# Substitutions in a minibinder against a glyoxalase-like protein

The binder covered a stretch of β-strands and neighbouring loops on a glyoxalase-like domain-containing protein from Actinomycetes. The strands presented aromatic, small nonpolar and polar side chains, while the loops carried several charges. All structures and binding effects were computed, and none of the binders was made or assayed.

Target sequence: MVRGSRLDQVCVDVPASAFDGEVAFWSTLLDGWESRPGSRAEFHVVEPPPGLPVRLLLQRLDEERPASAHLDLACADVPATRARHEEFGAAFVAAFPGWTAMRDPAGGTYCLTTRAPATGGRRG

Starting binder, a helical protein of 81 residues: DPLEMQLYFARRMLQMAGSDEEADLLRALVRRARRHARAVREGAPREEIESARRDTLEFLERYKGRAESLAVLYRFIKATS

A model of the two together, with the target as the first chain:
Amino acid sequence: MVRGSRLDQVCVDVPASAFDGEVAFWSTLLDGWESRPGSRAEFHVVEPPPGLPVRLLLQRLDEERPASAHLDLACADVPATRARHEEFGAAFVAAFPGWTAMRDPAGGTYCLTTRAPATGGRRG
Amino acid sequence: DPLEMQLYFARRMLQMAGSDEEADLLRALVRRARRHARAVREGAPREEIESARRDTLEFLERYKGRAESLAVLYRFIKATS
């Protein structure tokens, strides 16, 4: 049994015209969460209080399409987690620096990431 | 849908970009991929669609050595074309 994976983040892709409103919506309704800009201009983060493991990440798109959400799972061992998920009907899509794209059995895309950042950059 | 996956990947990589240069390159890629996806969605002439696709691939080919993320995207897109 693979251990050490957890839901880490919900990422919501938001069209530019709705972005400021979406930030205000979640910042207001998630009482006690810390709302802050991300390190890159396209991102805004709503951080949970200490002890809650999942944060909300909003990404401004530069196109107009309906907002959508996808899950990031932090994994201690990404290859082992991928293999386990594939046993249960997930499909591998692609491996990138620091994250792996997967497709769940219903066709939804989700990501496996390390609990610590891969080499490279700052987290937003 | 390969076109949506291409945009999805580029946007996800922007979140994880390790430098301002990589972020700028990914933004430029997103603009090109979006132009291609729009042309397909709106039924533009075949020449326009092919030109937009080629522009995206040429951009990736030119800059794939500047970040591993771009190199991976280049290989993925080439494999799905």

Each step made one substitution in the parent sequence, meaning the best design up to that point.

## Step 1: Gly18→Arg

The Gly18→Arg mutant looked like a setback in the predictions. Gly18, in the loop after binder helix 1, had only grazed target Arg40, and the variant could not be placed reliably. Charge repulsion or the loss of glycine's backbone freedom may have been responsible.

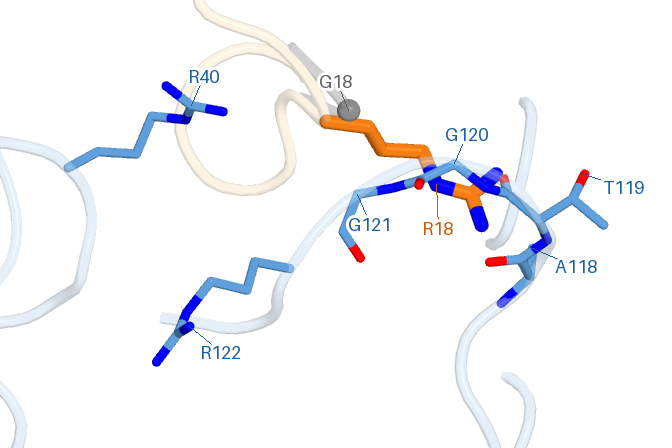
Gly18→Arg on the parent's pose near target Arg40, with the old residue gray, the new one orange and target residues blue. Each close-up shows one of several predicted models, with close polar atoms joined by dashes; the text goes by what most predictions agree on, which may be fewer bonds.

## Step 2: Asp20→Phe

When Asp20→Phe was introduced into the parent sequence, predicted binding weakened. Asp20, in helix 2, had formed a salt bridge with target Arg40. The variant's position was uncertain, but phenylalanine cannot supply that charge pairing, which probably explained the loss.

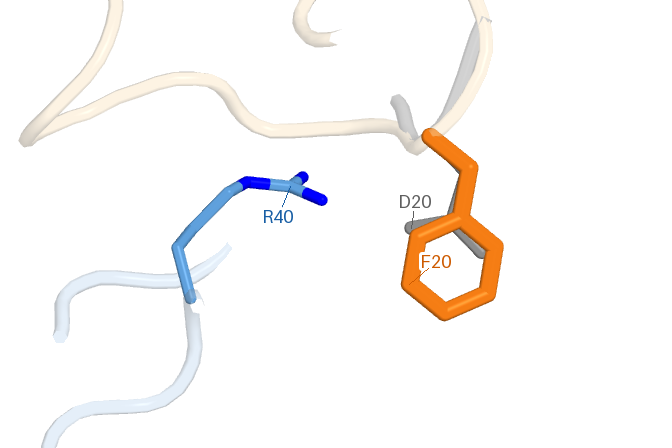
Asp20→Phe on the parent's pose, beside target Arg40.

## Step 3: Arg11→Asp

Carrying Arg11→Asp, the binder was predicted to attach less firmly. Arg11, in helix 1, had hydrogen-bonded to target Gln59 through backbone, lain against Leu61 and paired with Glu63, despite the nearby target Arg65. No dependable model emerged for aspartate, which presumably lacked the reach and repelled Glu63.

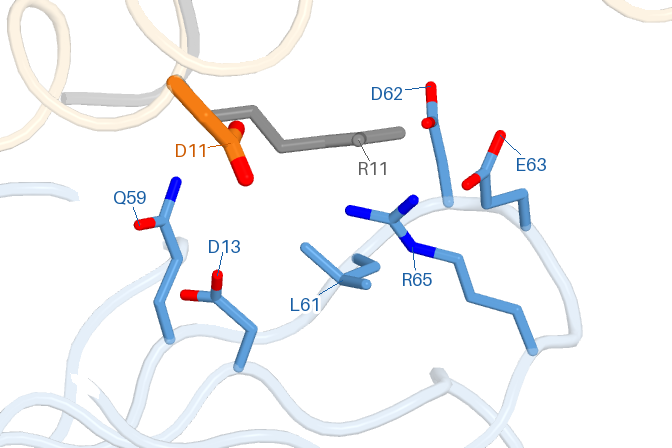
Arg11→Asp on the parent's pose, with target Gln59, Leu61, Glu63 and Arg65.

## Step 4: Met5→Tyr

With Met5→Tyr in the binder, binding was expected to weaken. Met5, early in helix 1, had rested on target Val93. The variant's contacts could not be assigned, although a rigid ring may have fitted this strand surface less readily than flexible methionine.

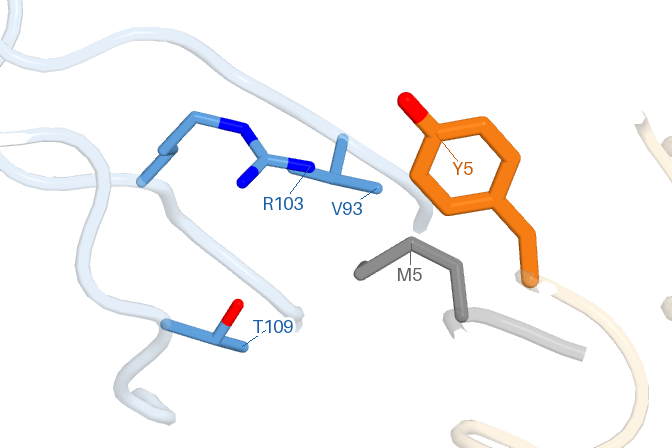
Met5→Tyr on the parent's pose, with target Val93, Arg103 and Thr109.

## Step 5: Tyr8→Phe

The Tyr8→Phe mutant looked like an improvement in the predictions and became the parent sequence. Both rings lay against target His70, Thr109 and Cys111 from helix 1. Elsewhere, binder Phe76 gained contact with target Ala94, and binder Ser69 lost its packing against target Pro97. The ring's unchanged partners did not explain the gain, but removing the hydroxyl may have avoided burying a polar group without a hydrogen bond.

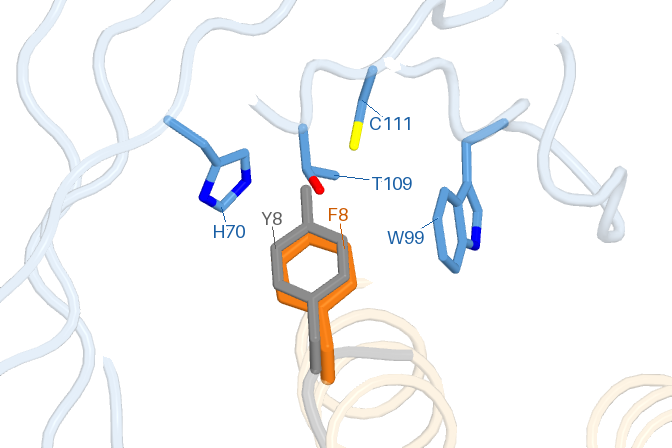
Tyr8→Phe with target His70, Trp99, Thr109 and Cys111.

## Step 6: Arg12→Lys

When Arg12→Lys was introduced, predicted binding improved greatly, and the substitution was carried forward. Arg12, in helix 1, had formed a salt bridge with target Asp72 and leaned on Trp99. Lysine kept both interactions, hydrogen-bonded to target His70 and packed against His70 and Cys111. Its compact amine probably suited this site better than the broad guanidinium group.

Binder Gln15 also gained a hydrogen bond to target Gln9. The improvement came even though binder Met13 lost contact with target Trp99 and binder Arg27 approached the like-charged target Arg40.

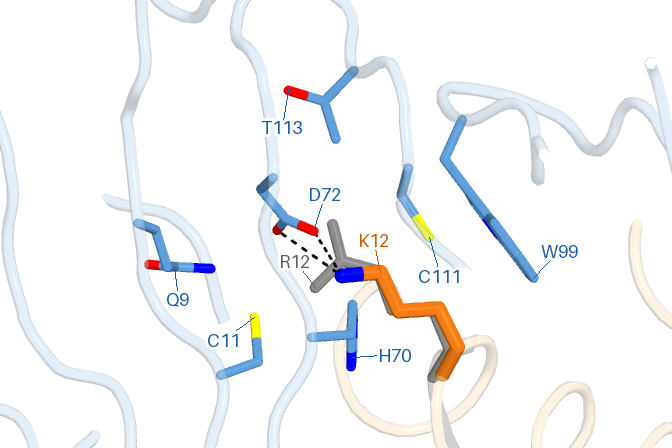
Arg12→Lys with target Gln9, His70, Asp72, Trp99 and Cys111.

## Step 7: Phe8→Gln

Carrying Phe8→Gln, the binder was predicted to attach far less firmly. The ring that had covered target His70, Thr109 and Cys111 was gone, and no trustworthy arrangement of the complex was found. Together with the tyrosine comparison, this suggested a preference for a wholly nonpolar ring.

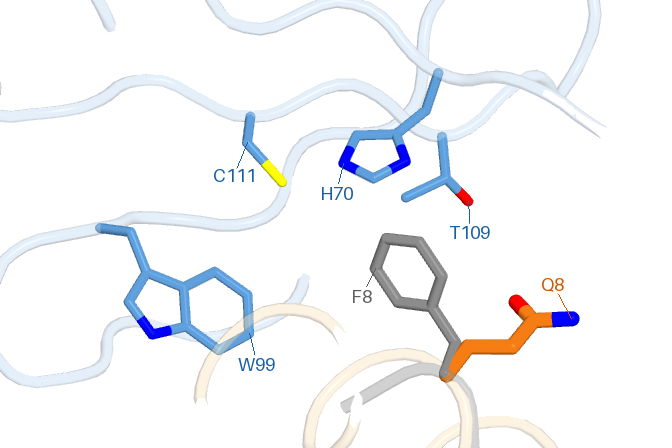
Phe8→Gln on the parent's pose, with target His70, Thr109 and Cys111.

## Step 8: Ser19→Tyr

With Ser19→Tyr in place, binding was expected to weaken sharply. Ser19 had linked the binder loop to target Arg40 through a backbone hydrogen bond. The variant had no well-defined placement; the bulky ring may have disturbed the loop shape that allowed this bond.

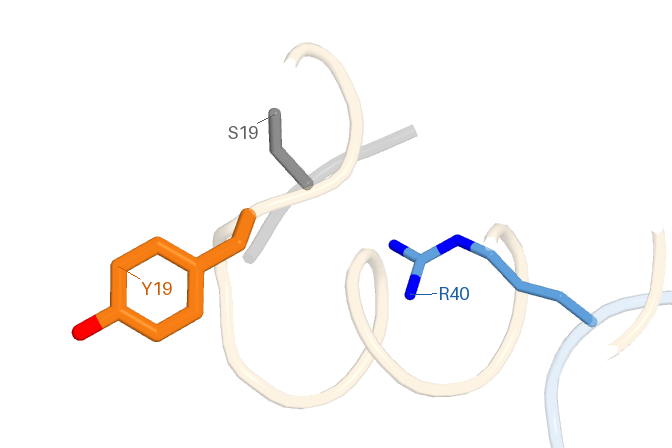
Ser19→Tyr on the parent's pose, beside target Arg40.

## Step 9: Leu14→Tyr

The Leu14→Tyr mutant looked about level with the parent sequence in the predictions and was not retained. Leu14, in helix 1, had packed against target Glu42 and Phe43. Tyrosine preserved this packing, extended it to target Arg40 and hydrogen-bonded to Arg40 and Glu42. These gains were perhaps offset by the loss of hydrogen bonds from binder Arg11, Gln15 and Ala17 to target Gln59, Gln9 and Arg40, respectively.

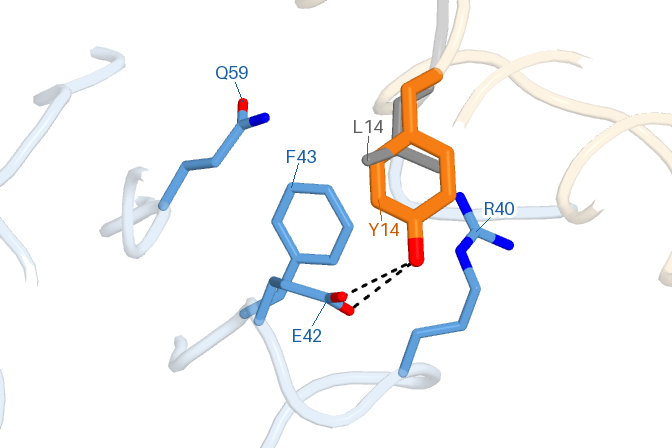
Leu14→Tyr with target Arg40, Glu42, Phe43 and Gln59.

## Step 10: Glu68→Tyr

When Glu68→Tyr was introduced, predicted binding weakened greatly. Glu68, in helix 4, had rested against target Pro97, and the variant could not be positioned with confidence. That modest contact did not explain so large an effect.

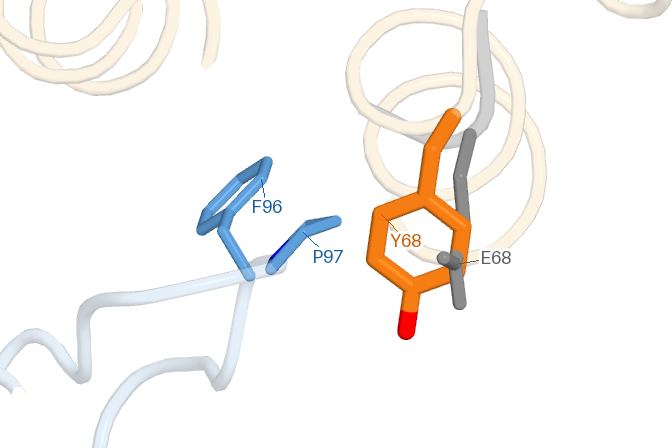
Glu68→Tyr on the parent's pose, with target Phe96 and Pro97.

## Step 11: Leu14→Asn

Carrying Leu14→Asn, the binder was expected to hold the target much less firmly. Asparagine hydrogen-bonded to target Arg40, Glu42 and Gln59 but gave up leucine's packing against Glu42 and Phe43. Binder Gln15 lost its bond to target Gln9, and binder Ala17 and Ser19 lost theirs to target Arg40. Since tyrosine had kept the packing and was tolerated, nonpolar bulk seemed to matter more here than added hydrogen bonds.

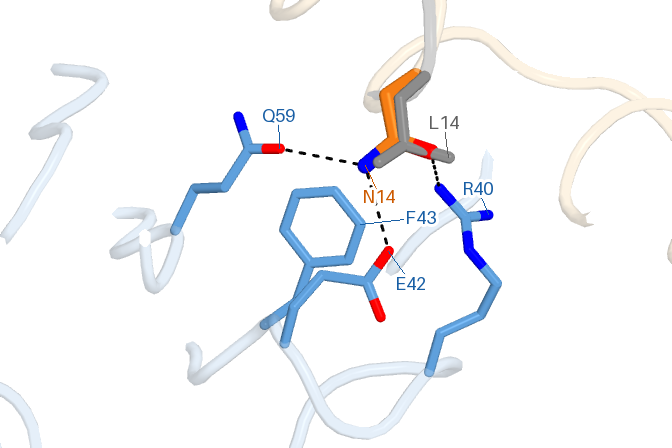
Leu14→Asn with target Arg40, Glu42, Phe43 and Gln59.

## Step 12: Leu73→Ile

With Leu73→Ile in helix 4, predicted binding stayed about the same, and leucine was kept. Both isomers touched target Phe96. Binder Phe8 and Met13 gained contact with target Trp99, and Met13 with Pro97, while binder Phe9 lost target Trp99 and Ala101 and binder Phe76 lost target Ala94. The packing appeared to shift without net benefit.

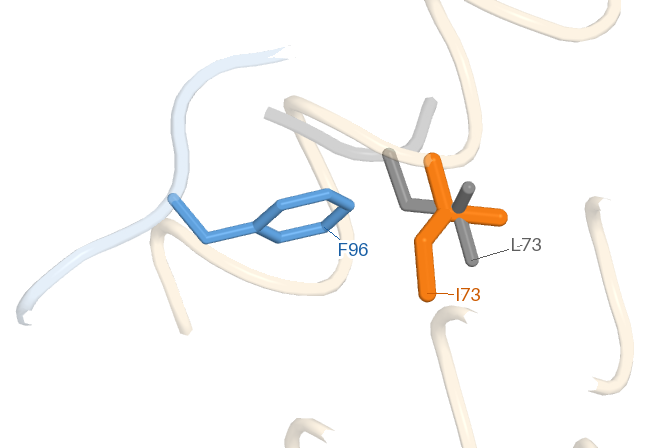
Leu73→Ile beside target Phe96.

## Step 13: Ala17→Leu

The Ala17→Leu mutant looked like a major setback in the predictions. Ala17, in the loop, had shared a backbone hydrogen bond with target Arg40. The variant's binding mode was unresolved, but a larger, branched side chain may have hindered that close approach.

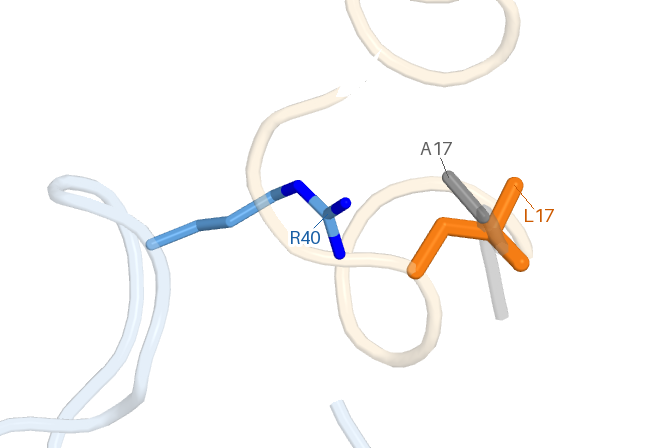
Ala17→Leu on the parent's pose, beside target Arg40.

## Step 14: Phe9→Leu

When Phe9→Leu was introduced, predicted binding improved, and the variant became the parent sequence. Phe9, in helix 1, had contacted target Val93, Ala94, Phe96, Trp99 and Ala101, whereas leucine touched only Phe96 and Trp99. Binder Met5 gained packing against target Val93, Arg103 and Thr109, while binder Leu73 and Phe76 lost target Phe96 and Ala94, respectively. The smaller side chain may have let helix 1 settle more favorably on the strands.

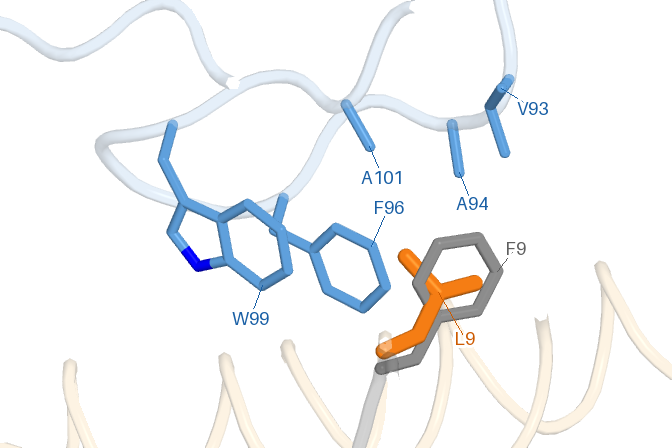
Phe9→Leu with target Val93, Ala94, Phe96, Trp99 and Ala101.

## Step 15: Arg31→Asp

Carrying Arg31→Asp, the binder was predicted to attach about as firmly, and the parent sequence stood. Arg31, in helix 2, had only brushed target Asp62. Aspartate put a like charge near that residue at little apparent cost, possibly because water screened this peripheral position.

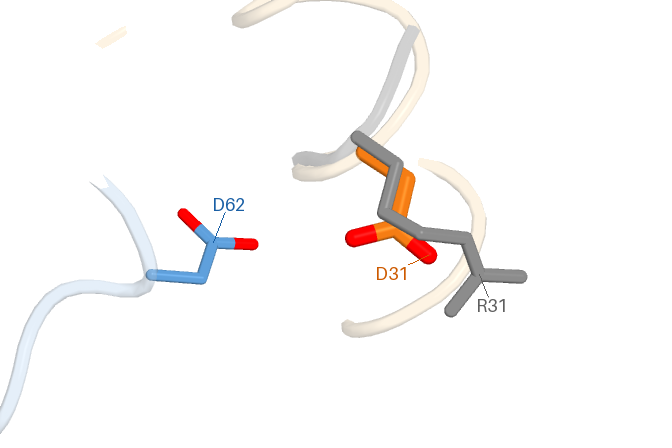
Arg31→Asp beside target Asp62.

## Step 16: Ser69→Trp

With Ser69→Trp in helix 4, binding was expected to weaken. Like serine, tryptophan made only glancing contact with target Phe96 and Pro97. Binder Leu73 regained target Phe96, and binder Arg27 was no longer close to target Arg40. Neither change looked harmful, so the contacts left the decline unexplained.

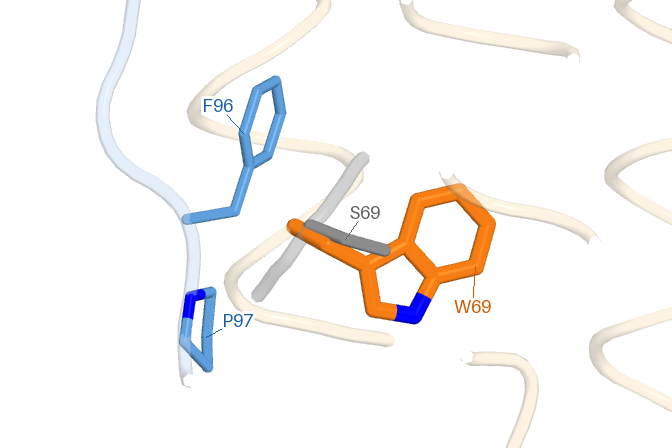
Ser69→Trp with target Phe96 and Pro97.

## Step 17: Ser19→Asp

The Ser19→Asp mutant looked neutral in the predictions and was not carried forward. Aspartate kept the backbone hydrogen bond to target Arg40 without adding a salt bridge. Given the tyrosine result, this loop position seemed to accept small polar residues more readily than a large ring.

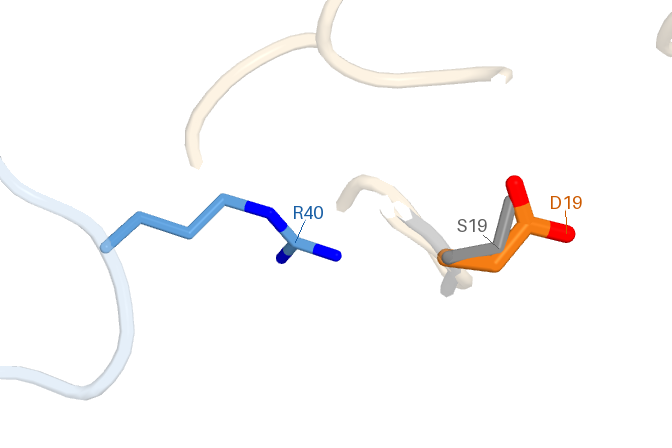
Ser19→Asp beside target Arg40.

## Step 18: Met16→Phe

When Met16→Phe was introduced, predicted binding was essentially unchanged, and methionine was kept. Either side chain lay against target Trp99 from the end of helix 1. Added packing of binder Arg11 against target Glu63, and of binder Lys12 against target His70, may have balanced the lost backbone bond between binder Ala17 and target Arg40.

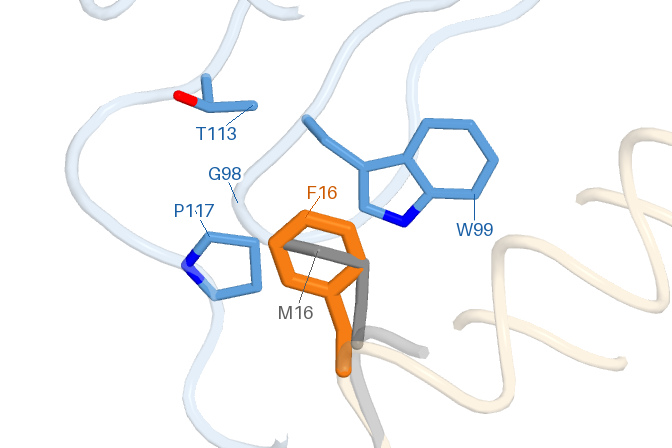
Met16→Phe with target Gly98, Trp99, Thr113 and Pro117.

## The resulting design

The best design combined Tyr8→Phe, Arg12→Lys and Phe9→Leu. Its predicted binding was far better than that of the starting design, and its interface was modelled with confidence.

Final sequence: DPLEMQLFLARKMLQMAGSDEEADLLRALVRRARRHARAVREGAPREEIESARRDTLEFLERYKGRAESLAVLYRFIKATS

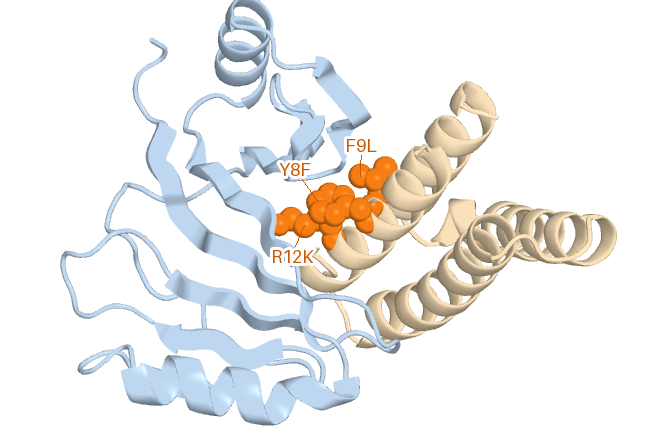
The whole final complex, with the target pale blue, the binder pale orange and side chains that differ from the start as orange spheres.

## What the predictions favored

Helix 1 carried the core of the interface. The predictions favored a nonpolar ring at binder position 8, over target His70, Thr109 and Cys111, and lysine at 12, engaging target His70 and Asp72. They preferred leucine to phenylalanine at 9, against target Phe96 and Trp99, and methionine to tyrosine at 5. Position 14 suited leucine or tyrosine against target Glu42 and Phe43, and position 16 accepted methionine or phenylalanine against target Trp99.

Around this core, they favored small residues at binder positions 17 to 19 and aspartate at 20, all facing target Arg40, with arginine at 11 beside target Glu63. The changes to avoid were bulky residues in that loop, polar amides at 8 or 14, removal of the salt bridges at 11 or 20, and large aromatics at 68 or 69.